Mutating a minibinder against a Chloroflexota DUF3237 protein

The starting design is a 73-residue minibinder that lays its second helix across loops and strands of the target, a DUF3237 domain-containing protein from Chloroflexota. Nothing here has been measured: the structures and all effects on binding are a model's predictions.

Target sequence: MPTIGLDCELILDGTGYFLKPGSYQMQQPRLRRATPRADGGLAYVDLGPGKRTWQLVILCFNELTRYDGTPTGLTGQQYRDTLRASYLASTGSTVLYSDPIGATAVTVHIDNYRETVLDLHTQQLALATGGPLALSYEVTIELLEG

Starting binder: SSEARREAEALLRRAIDAIRKGKPYAKRIAQIIAYVYKELPEIRANGITVPIDPDMSADEFFERVAKAVEENQ

Folding the sequences together gives this model.
């Protein structure tokens, strides 16, 4: 069971992930309706906060290290495959997300998924030794509060 | 690019500080530099210059940073 601040920096669909530093962004608009005033100006009715959106860059590296220095034991491929499976399986639905700041779980849609393969040197070693490929990824996702 | 260099050098500062404090998360910072910013030939922070070798493993890069920190204490 992942714990934010020990095993991961966020929890999405039951799996803990680590973030690229500086990549956490959350936006929440204020919803307002403009109405005409008798003096010819506009009055704005405050309809409250809108849905939150997040942009996150997830690290899918081999042997990521927990905060205590121990390895997670997961490969970059395992992280990436789990994250992509959550994206695909949540079609038309939501998943639970724990915000790294607030830690209280909320339901979100995974609205976007983009990955970059980073691991040229590990791939070259695997090919040279006949071992399994151990790819590493950066995965950018967008979340919408559901 | 200059943005990538600034990002990598900010990470190097954090890694140096973490190593000096004995904090194990310095290794994850080194992994990020080695995987994401390997196109830079070197980075500099806190008076320490560390070359980046794109063929070097992340563990080897971490050891290079740790050795440089030791030599500059």
């Amino acid at each position: 069971m992942p714990t934010i601040g020990l095993d991961c920096e966020l929890i999405l669909d039951g799996t803990g992930y680590f973030l690229k530093p500086g990549s956490y962004q959350m936006q929440q608009p204020r919803l307002r309706r403009a109405t005409p005033r008798a003096d010819g100006g506009l009055a704005y009715v405050d309809l409250g906060p809108g849905k939150r959106t997040w942009q996150l860059v997830i690290l899918c590296f081999n042997e990521l290290t927990r905060y205590d220095g121990t390895p997670t034991g997961l490969t970059g491929q395992q992280y990436r495959d789990t994250l992509r499976a959550s994206y695909l399986a949540s079609t038309g639905s939501t998943v639970l997300y724990s915000d790294p700041i607030g830690a209280t779980a909320v339901t979100v849609h995974i609205d976007n998924y983009r990955e970059t393969v980073l691991d040229l040197h590990t791939q070259q070693l695997a090919l040279a030794t006949g071992g399994p490929l151990a790819l590493s990824y950066e995965v950018t996702i967008e979340l919408l509060e559901g | 690019s200059s943005e990538a260099r600034r990002e990598a050098e900010a990470l190097l500062r954090r890694a140096i500080d973490a190593i000096r404090k004995g904090k194990p998360y310095a290794k994850r910072i080194a992994q990020i530099i080695a995987y994401v910013y390997k196109e830079l030939p070197e980075i500099r922070a806190n008076g320490i210059t560390v070359p980046i070798d794109p063929d070097m493993s992340a563990d080897e890069f971490f050891e290079r940073v740790a050795k440089a920190v030791e030599e500059n204490q």

From helix 2, binder R28 forms a salt bridge with target E9, lies against F18 and L64, and hydrogen-bonds to the T65 backbone. Binder Q31 bonds to the backbone of target E63, I32 nestles against target P21, L59 and F61, and Y35 meets target F61, D119 and S136. Elsewhere, binder L11 touches target P21, and P24 rests on target D68 and G69. Each trial mutates the incumbent, the best binder so far.

1. What do Y25→W and V50→I do? Y25, in helix 2, grazes target Y67, while V50, in strand 2, has no steady target contact. Prediction: The pair scores above the start and becomes the incumbent. W25 now packs against Y67, plausibly because its larger ring offers more surface, and binder Q31 gains a hydrogen bond to the target's T65 backbone. I50 stays off the interface, though it could share the credit.

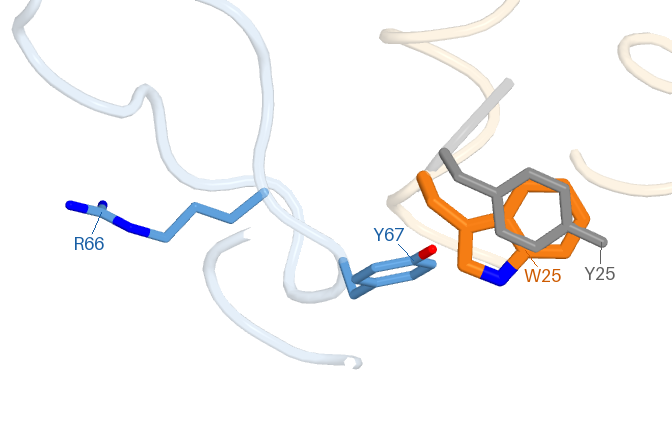
Y25→W beside target R66 and Y67, with the old side chain gray, the new one orange and target residues blue. Here and below, any dashes link polar atoms that lie close in one sampled model; the discussion ignores those that don't recur across predictions.

2. How about A34→Y, V36→A and P51→E? Only V36, in helix 2, has a steady partner, target E138. Prediction: These are expected to help, and all are carried forward. A36 lightly brushes target F61, L118 and E138, Y34 and E51 make no lasting contact, and binder K38 gains a salt bridge to target D119. The smaller alanine may let the neighboring binder loop settle closer.

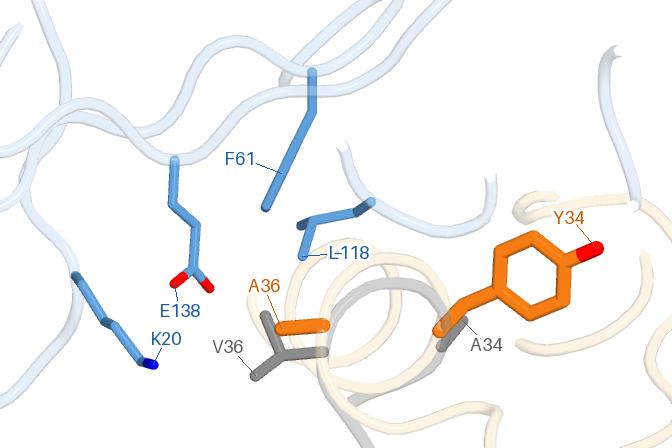
V36→A and A34→Y with target K20, F61, L118 and E138.

3. What happens with Q31→G and K38→H? Q31 hydrogen-bonds to target E63 and T65 and touches L64, while K38 pairs with target D119. Prediction: The variant scores far below the incumbent, with no reliable placement on the target. Glycine has no side chain to make those bonds and tends to loosen helices, and mostly neutral histidine is probably a poor substitute for lysine.

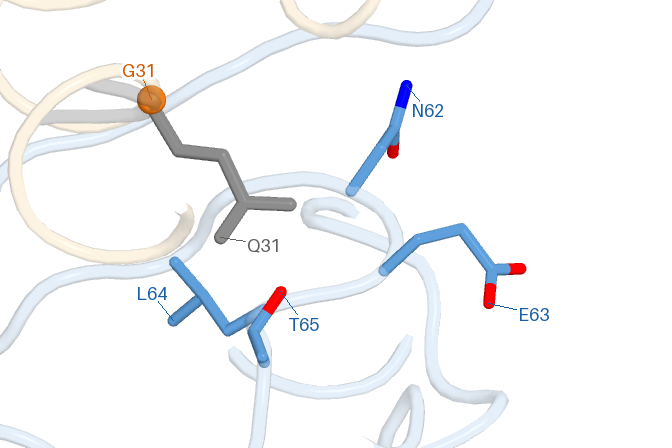
Q31→G laid onto the incumbent's pose, beside target N62, E63, L64 and T65.

4. What follows from P24→K, Q31→K and I32→L? P24 rests on target D68, Q31 bonds to target E63 and T65, and I32 sits against target P21 and L59. Prediction: The predicted effect is strongly negative, and the docking becomes uncertain. Lysine cannot both donate and accept hydrogen bonds as glutamine does, and leucine's different branching may fit the nonpolar patch less well.

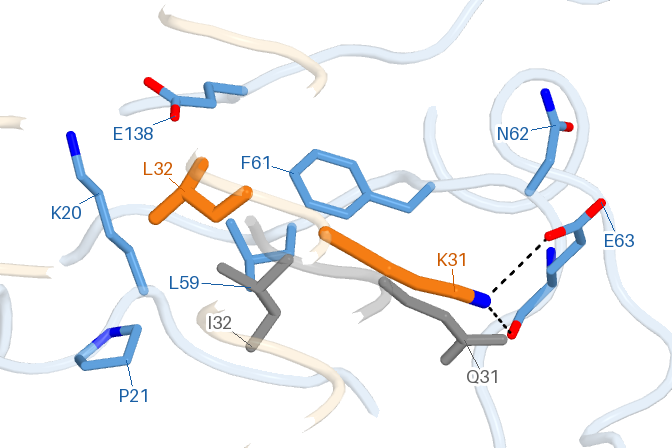
Q31→K and I32→L near target P21, L59, F61 and E63.

5. How do Y35→T, A36→R and K38→R fare? Y35 leans on target F61, A36 skims target F61, L118 and E138, and K38 bridges to target D119. Prediction: They are expected to hurt badly, leaving no trustworthy pose. Threonine likely cannot cover F61 as a ring does, and arginine may crowd the space around position 36.

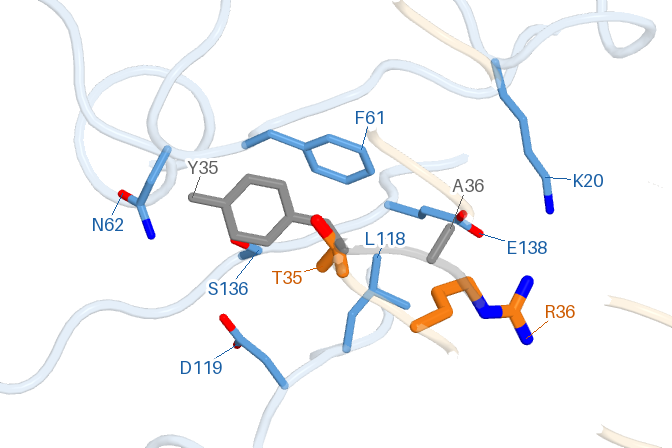
Y35→T and A36→R with target F61, L118, D119, S136 and E138.

6. What about L11→F, R28→K and K38→H? L11 touches target P21 and K38 pairs with target D119, while R28 engages target E9, F18, L64, T65 and Y67. Prediction: This set scores far below the incumbent, and its position is unresolved. Lysine keeps the charge at 28 but lacks arginine's flat, hydrogen-bonding tip, which may matter, though either companion mutation could be responsible.

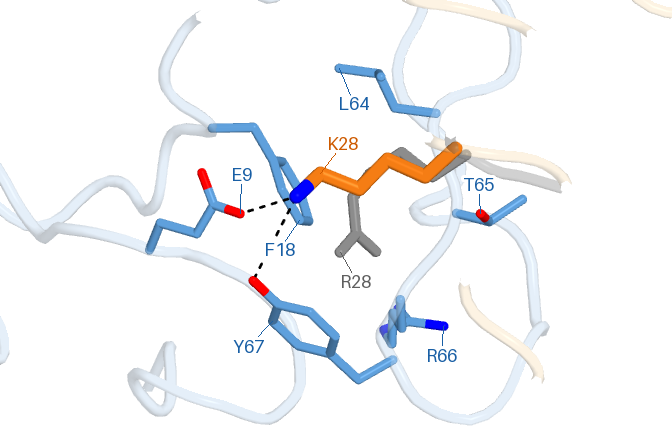
R28→K among target E9, F18, L64, T65 and Y67.

7. Where do R14→Q, R20→D and W25→Y lead? In helix 1, R14 grazes target P21 and R20 has no steady partner, while W25 lies on target Y67. Prediction: The predicted effect is large and negative, with no dependable pose. Tyrosine served at 25 in the starting design, so the loss of positive charge on helix 1 may contribute.

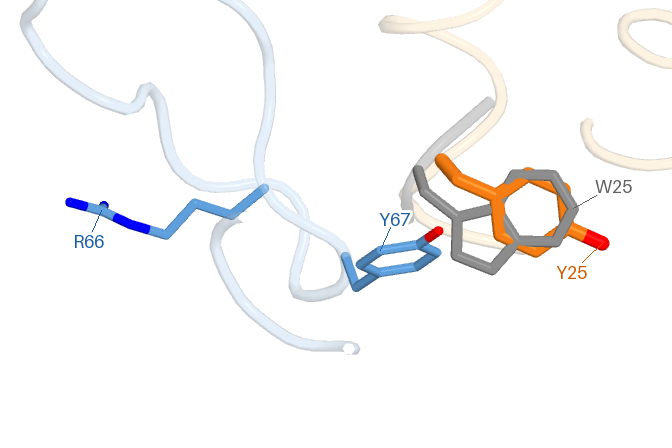
W25→Y laid onto the incumbent's pose, near target R66 and Y67.

8. What comes of K27→L, I32→V and K38→R? K27 rests against target T65, I32 against target P21 and L59, and K38 pairs with target D119. Prediction: These are expected to hurt greatly, and no clear binding mode emerges. Valine may underfill the nonpolar patch, and leucine may suit the polar T65 less well than lysine does.

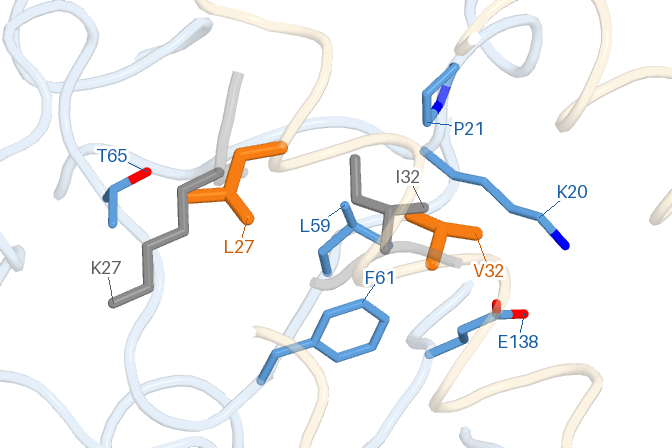
I32→V and K27→L with target P21, L59, F61 and T65.

9. How does the binder take W25→F, K27→Y and K38→R? The old residues contact target Y67, T65 and D119, respectively. Prediction: It scores far below the incumbent and cannot be placed with confidence. Phenylalanine offers less ring surface, tyrosine adds rigid bulk, and arginine changes the geometry available for a salt bridge. Any of these might be the cause.

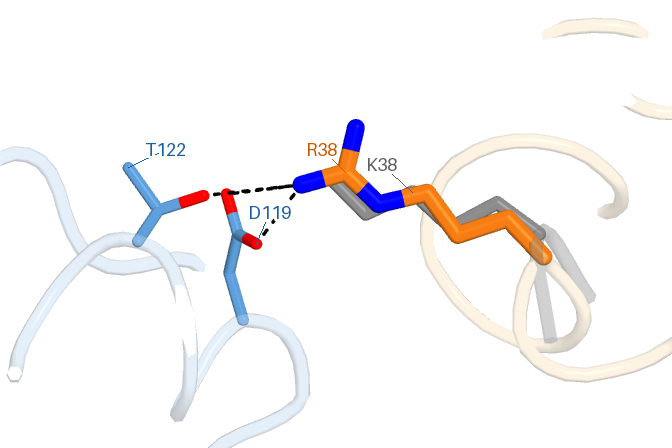
K38→R beside target D119 and T122.

10. What is the effect of R28→I with K38→Q? R28 forms a salt bridge to target E9 amid its packing contacts, and K38 forms one to target D119. Prediction: The predicted effect is sharply negative, and the pose is in doubt. Neither replacement is charged, so losing the pairing with these acidic residues is a likely reason.

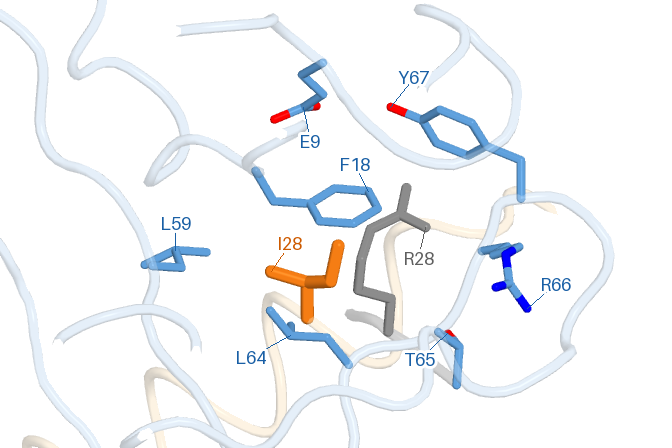
R28→I with target E9, F18, L59, L64, T65 and Y67.

11. And R28→N with Y37→I? R28 links target E9 to the T65 backbone, while Y37, in a binder loop, only just reaches target K20. Prediction: The pair is expected to hurt severely, giving no reliable pose even with K38 intact. Asparagine is neutral and probably too short for arginine's job, although the Y37 mutation cannot be excluded.

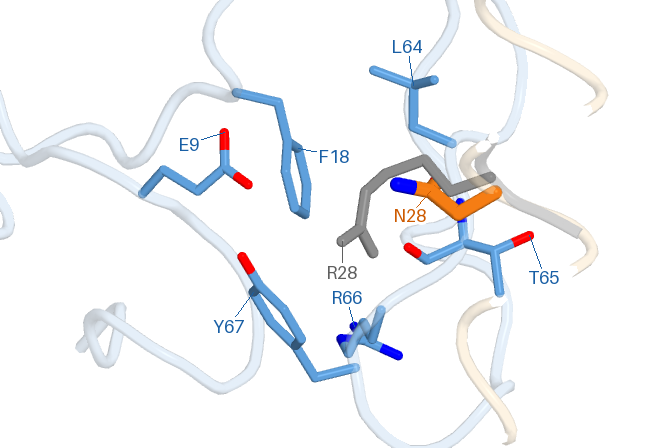
R28→N laid onto the incumbent's pose, among target E9, F18, L64 and T65.

12. What do P24→N, R28→A and I32→R bring? P24 touches target D68, R28 pairs with target E9, and I32 covers target P21 and L59. Prediction: The result scores far below the incumbent, without a settled docking position. Alanine removes most of the side chain at 28, and arginine at 32 would bring charge to a nonpolar surface, both plausibly costly.

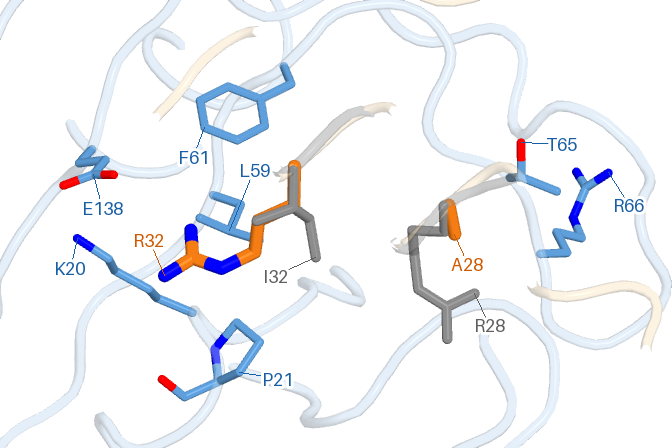
R28→A and I32→R laid onto the incumbent's pose, near target P21, L59, F61 and T65.

13. What changes with Q31→I and P54→A? Q31 hydrogen-bonds to the backbone of target E63 and T65, and loop residue P54 grazes target T122. Prediction: The predicted effect is heavily negative. I31 packs against E63, but its hydrocarbon side chain cannot make glutamine's bonds. Binder Y35 gains a hydrogen bond to target E63, while K27 and R28 stop packing against target T65. A looser hold on that loop is the likely cost.

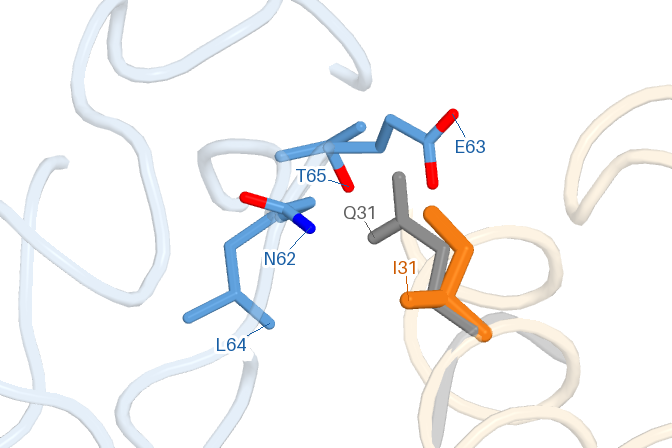
Q31→I beside target N62, E63, L64 and T65.

14. How do Y37→F and K38→R compare? Y37 brushes target K20, and K38 pairs with target D119. Prediction: They score far below the incumbent, and the model cannot settle on a pose. Both swaps are conservative, which suggests that this binder loop depends on tyrosine's hydroxyl, lysine's shape, or both.

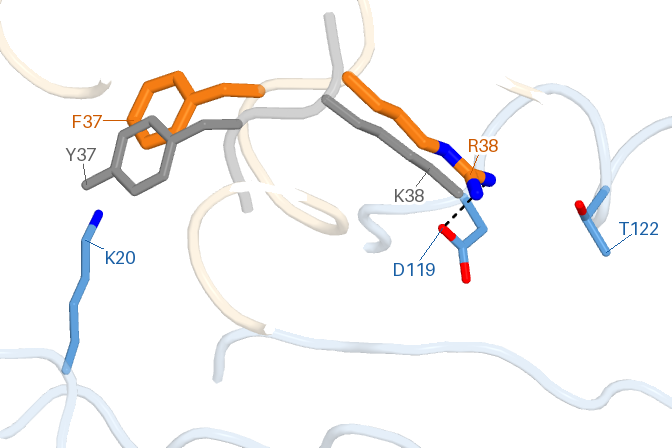
K38→R and Y37→F with target K20, D119 and T122.

15. What results from I16→A, W25→Y and D55→N? W25 lies on target Y67, while I16 in helix 1 and D55 in a loop lack steady target contacts. Prediction: These are expected to hurt considerably, and the placement is unreliable. The smaller ring may weaken packing with Y67, and alanine at 16 could disturb the binder's own fold.

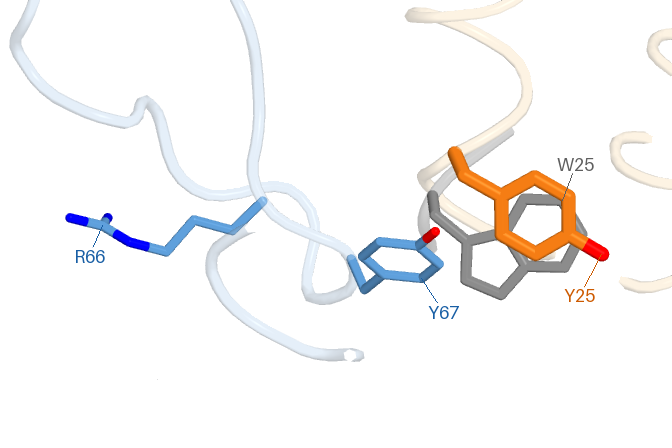
W25→Y beside target R66 and Y67.

16. What if P24→N accompanies W25→M? These neighbors sit on target D68 and Y67, respectively. Prediction: The predicted effect is strongly negative, with no convincing pose. Giving up both a rigid proline and a broad aromatic ring may leave the start of helix 2 poorly matched to this target loop.

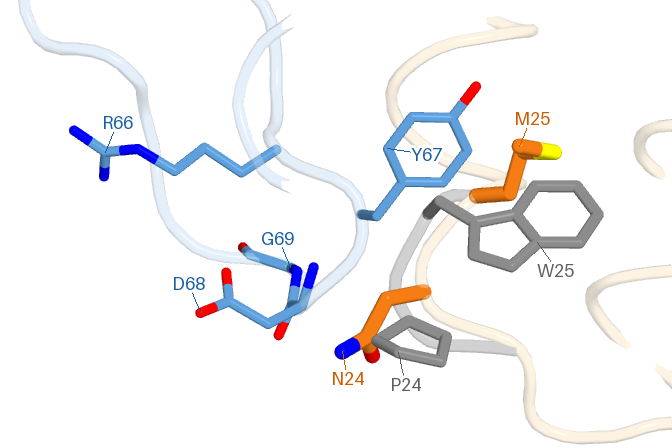
P24→N and W25→M laid onto the incumbent's pose, near target R66, Y67, D68 and G69.

17. How about R14→E and P24→A? R14 skims target P21, and P24 rests on target D68. Prediction: The pair scores far below the incumbent. Both new residues keep those contacts, binder I32 adds packing on target F61, and R28 loses its packing on target T65. These small shifts do not explain so large a drop.

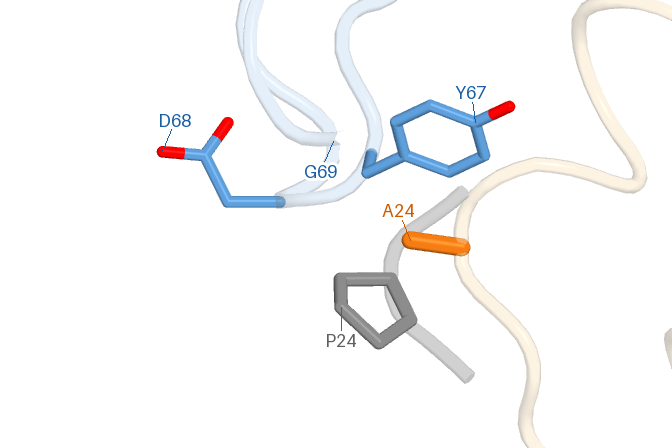
P24→A with target Y67, D68 and G69.

18. What do A15→L, A66→K and V69→Y do? A15 is in the binder's helix 1 and the others are in helix 3, none in steady contact with the target. Prediction: The predicted effect is positive, and this variant becomes the incumbent. The new residues also stay off the interface, so contacts do not explain the gain. Better packing within the binder is one possibility.

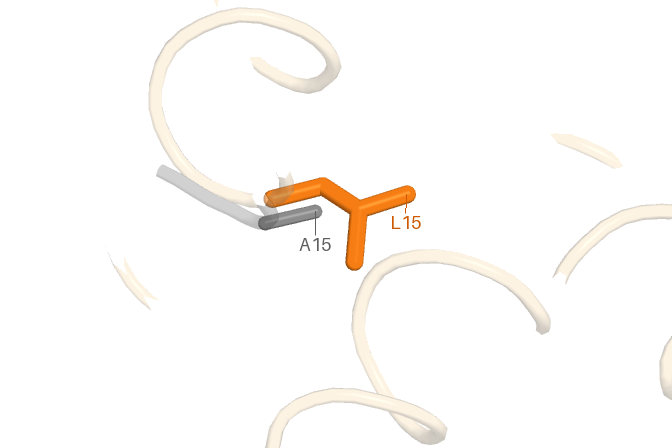
A15→L, with no target residue close enough to be drawn.

19. What happens with W25→R, I32→L and Y37→T? W25 packs against target Y67, I32 against target P21 and L59, and Y37 grazes target K20. Prediction: They are expected to hurt greatly, so the incumbent stands. No dependable pose emerges, perhaps because aromatic surface is removed while the side chain at 32 changes shape.

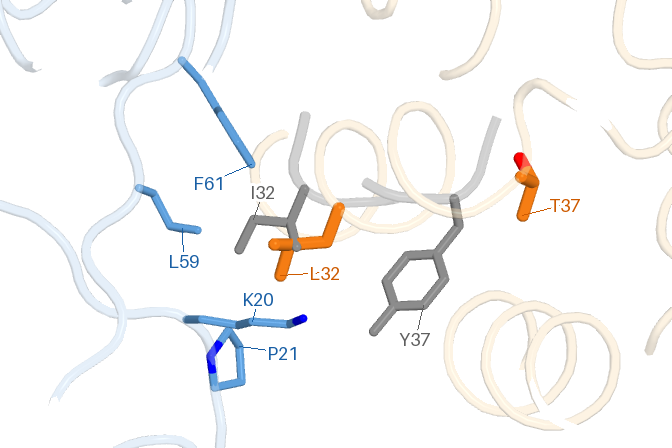
I32→L and Y37→T near target K20, P21, L59 and F61.

The best design is that of trial 18, which scores far above the start. It carries Y25→W and V50→I from trial 1, A34→Y, V36→A and P51→E from trial 2, and A15→L, A66→K and V69→Y.

Final binder: SSEARREAEALLRRLIDAIRKGKPWAKRIAQIIYYAYKELPEIRANGITIEIDPDMSADEFFERVKKAYEENQ

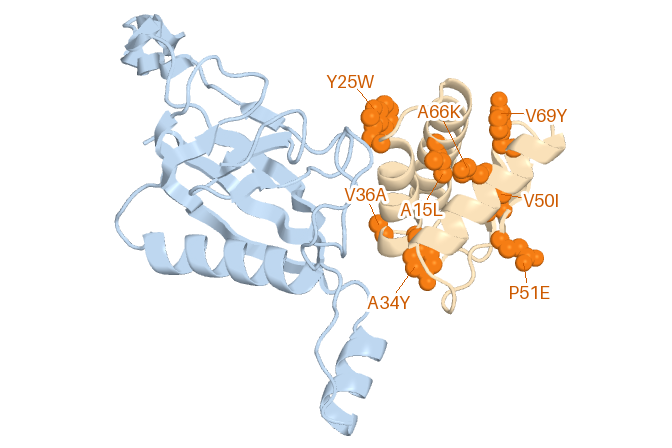
The final complex, with the target pale blue, the binder pale orange and side chains that differ from the start as orange spheres.

What does this target want? Since mutations always come in groups here, preferences at single positions are inferences. The predictions favor an interface carried by helix 2. Arginine at 28 pairs with target E9, packs against F18 and L64, and bonds to the T65 backbone, while glutamine at 31 bonds to target E63 and T65. Isoleucine at 32 covers target P21 and L59, with tryptophan at 25 on target Y67 and tyrosine at 35 on target F61 and S136. Binder L11, P24 and K27 add packing on target P21, D68 and T65, respectively.

The predictions also favor keeping a small residue at 36 and lysine at 38, although that lysine's salt bridge to target D119 is not among the final design's main contacts. They disfavor combinations that strip the polar groups from 28 or 31, shrink the rings at 25 or 35, or replace P24 or I32, even with similar residues. Every favored step leaves R28, Q31, I32 and Y35 in place and changes the residues around or behind them.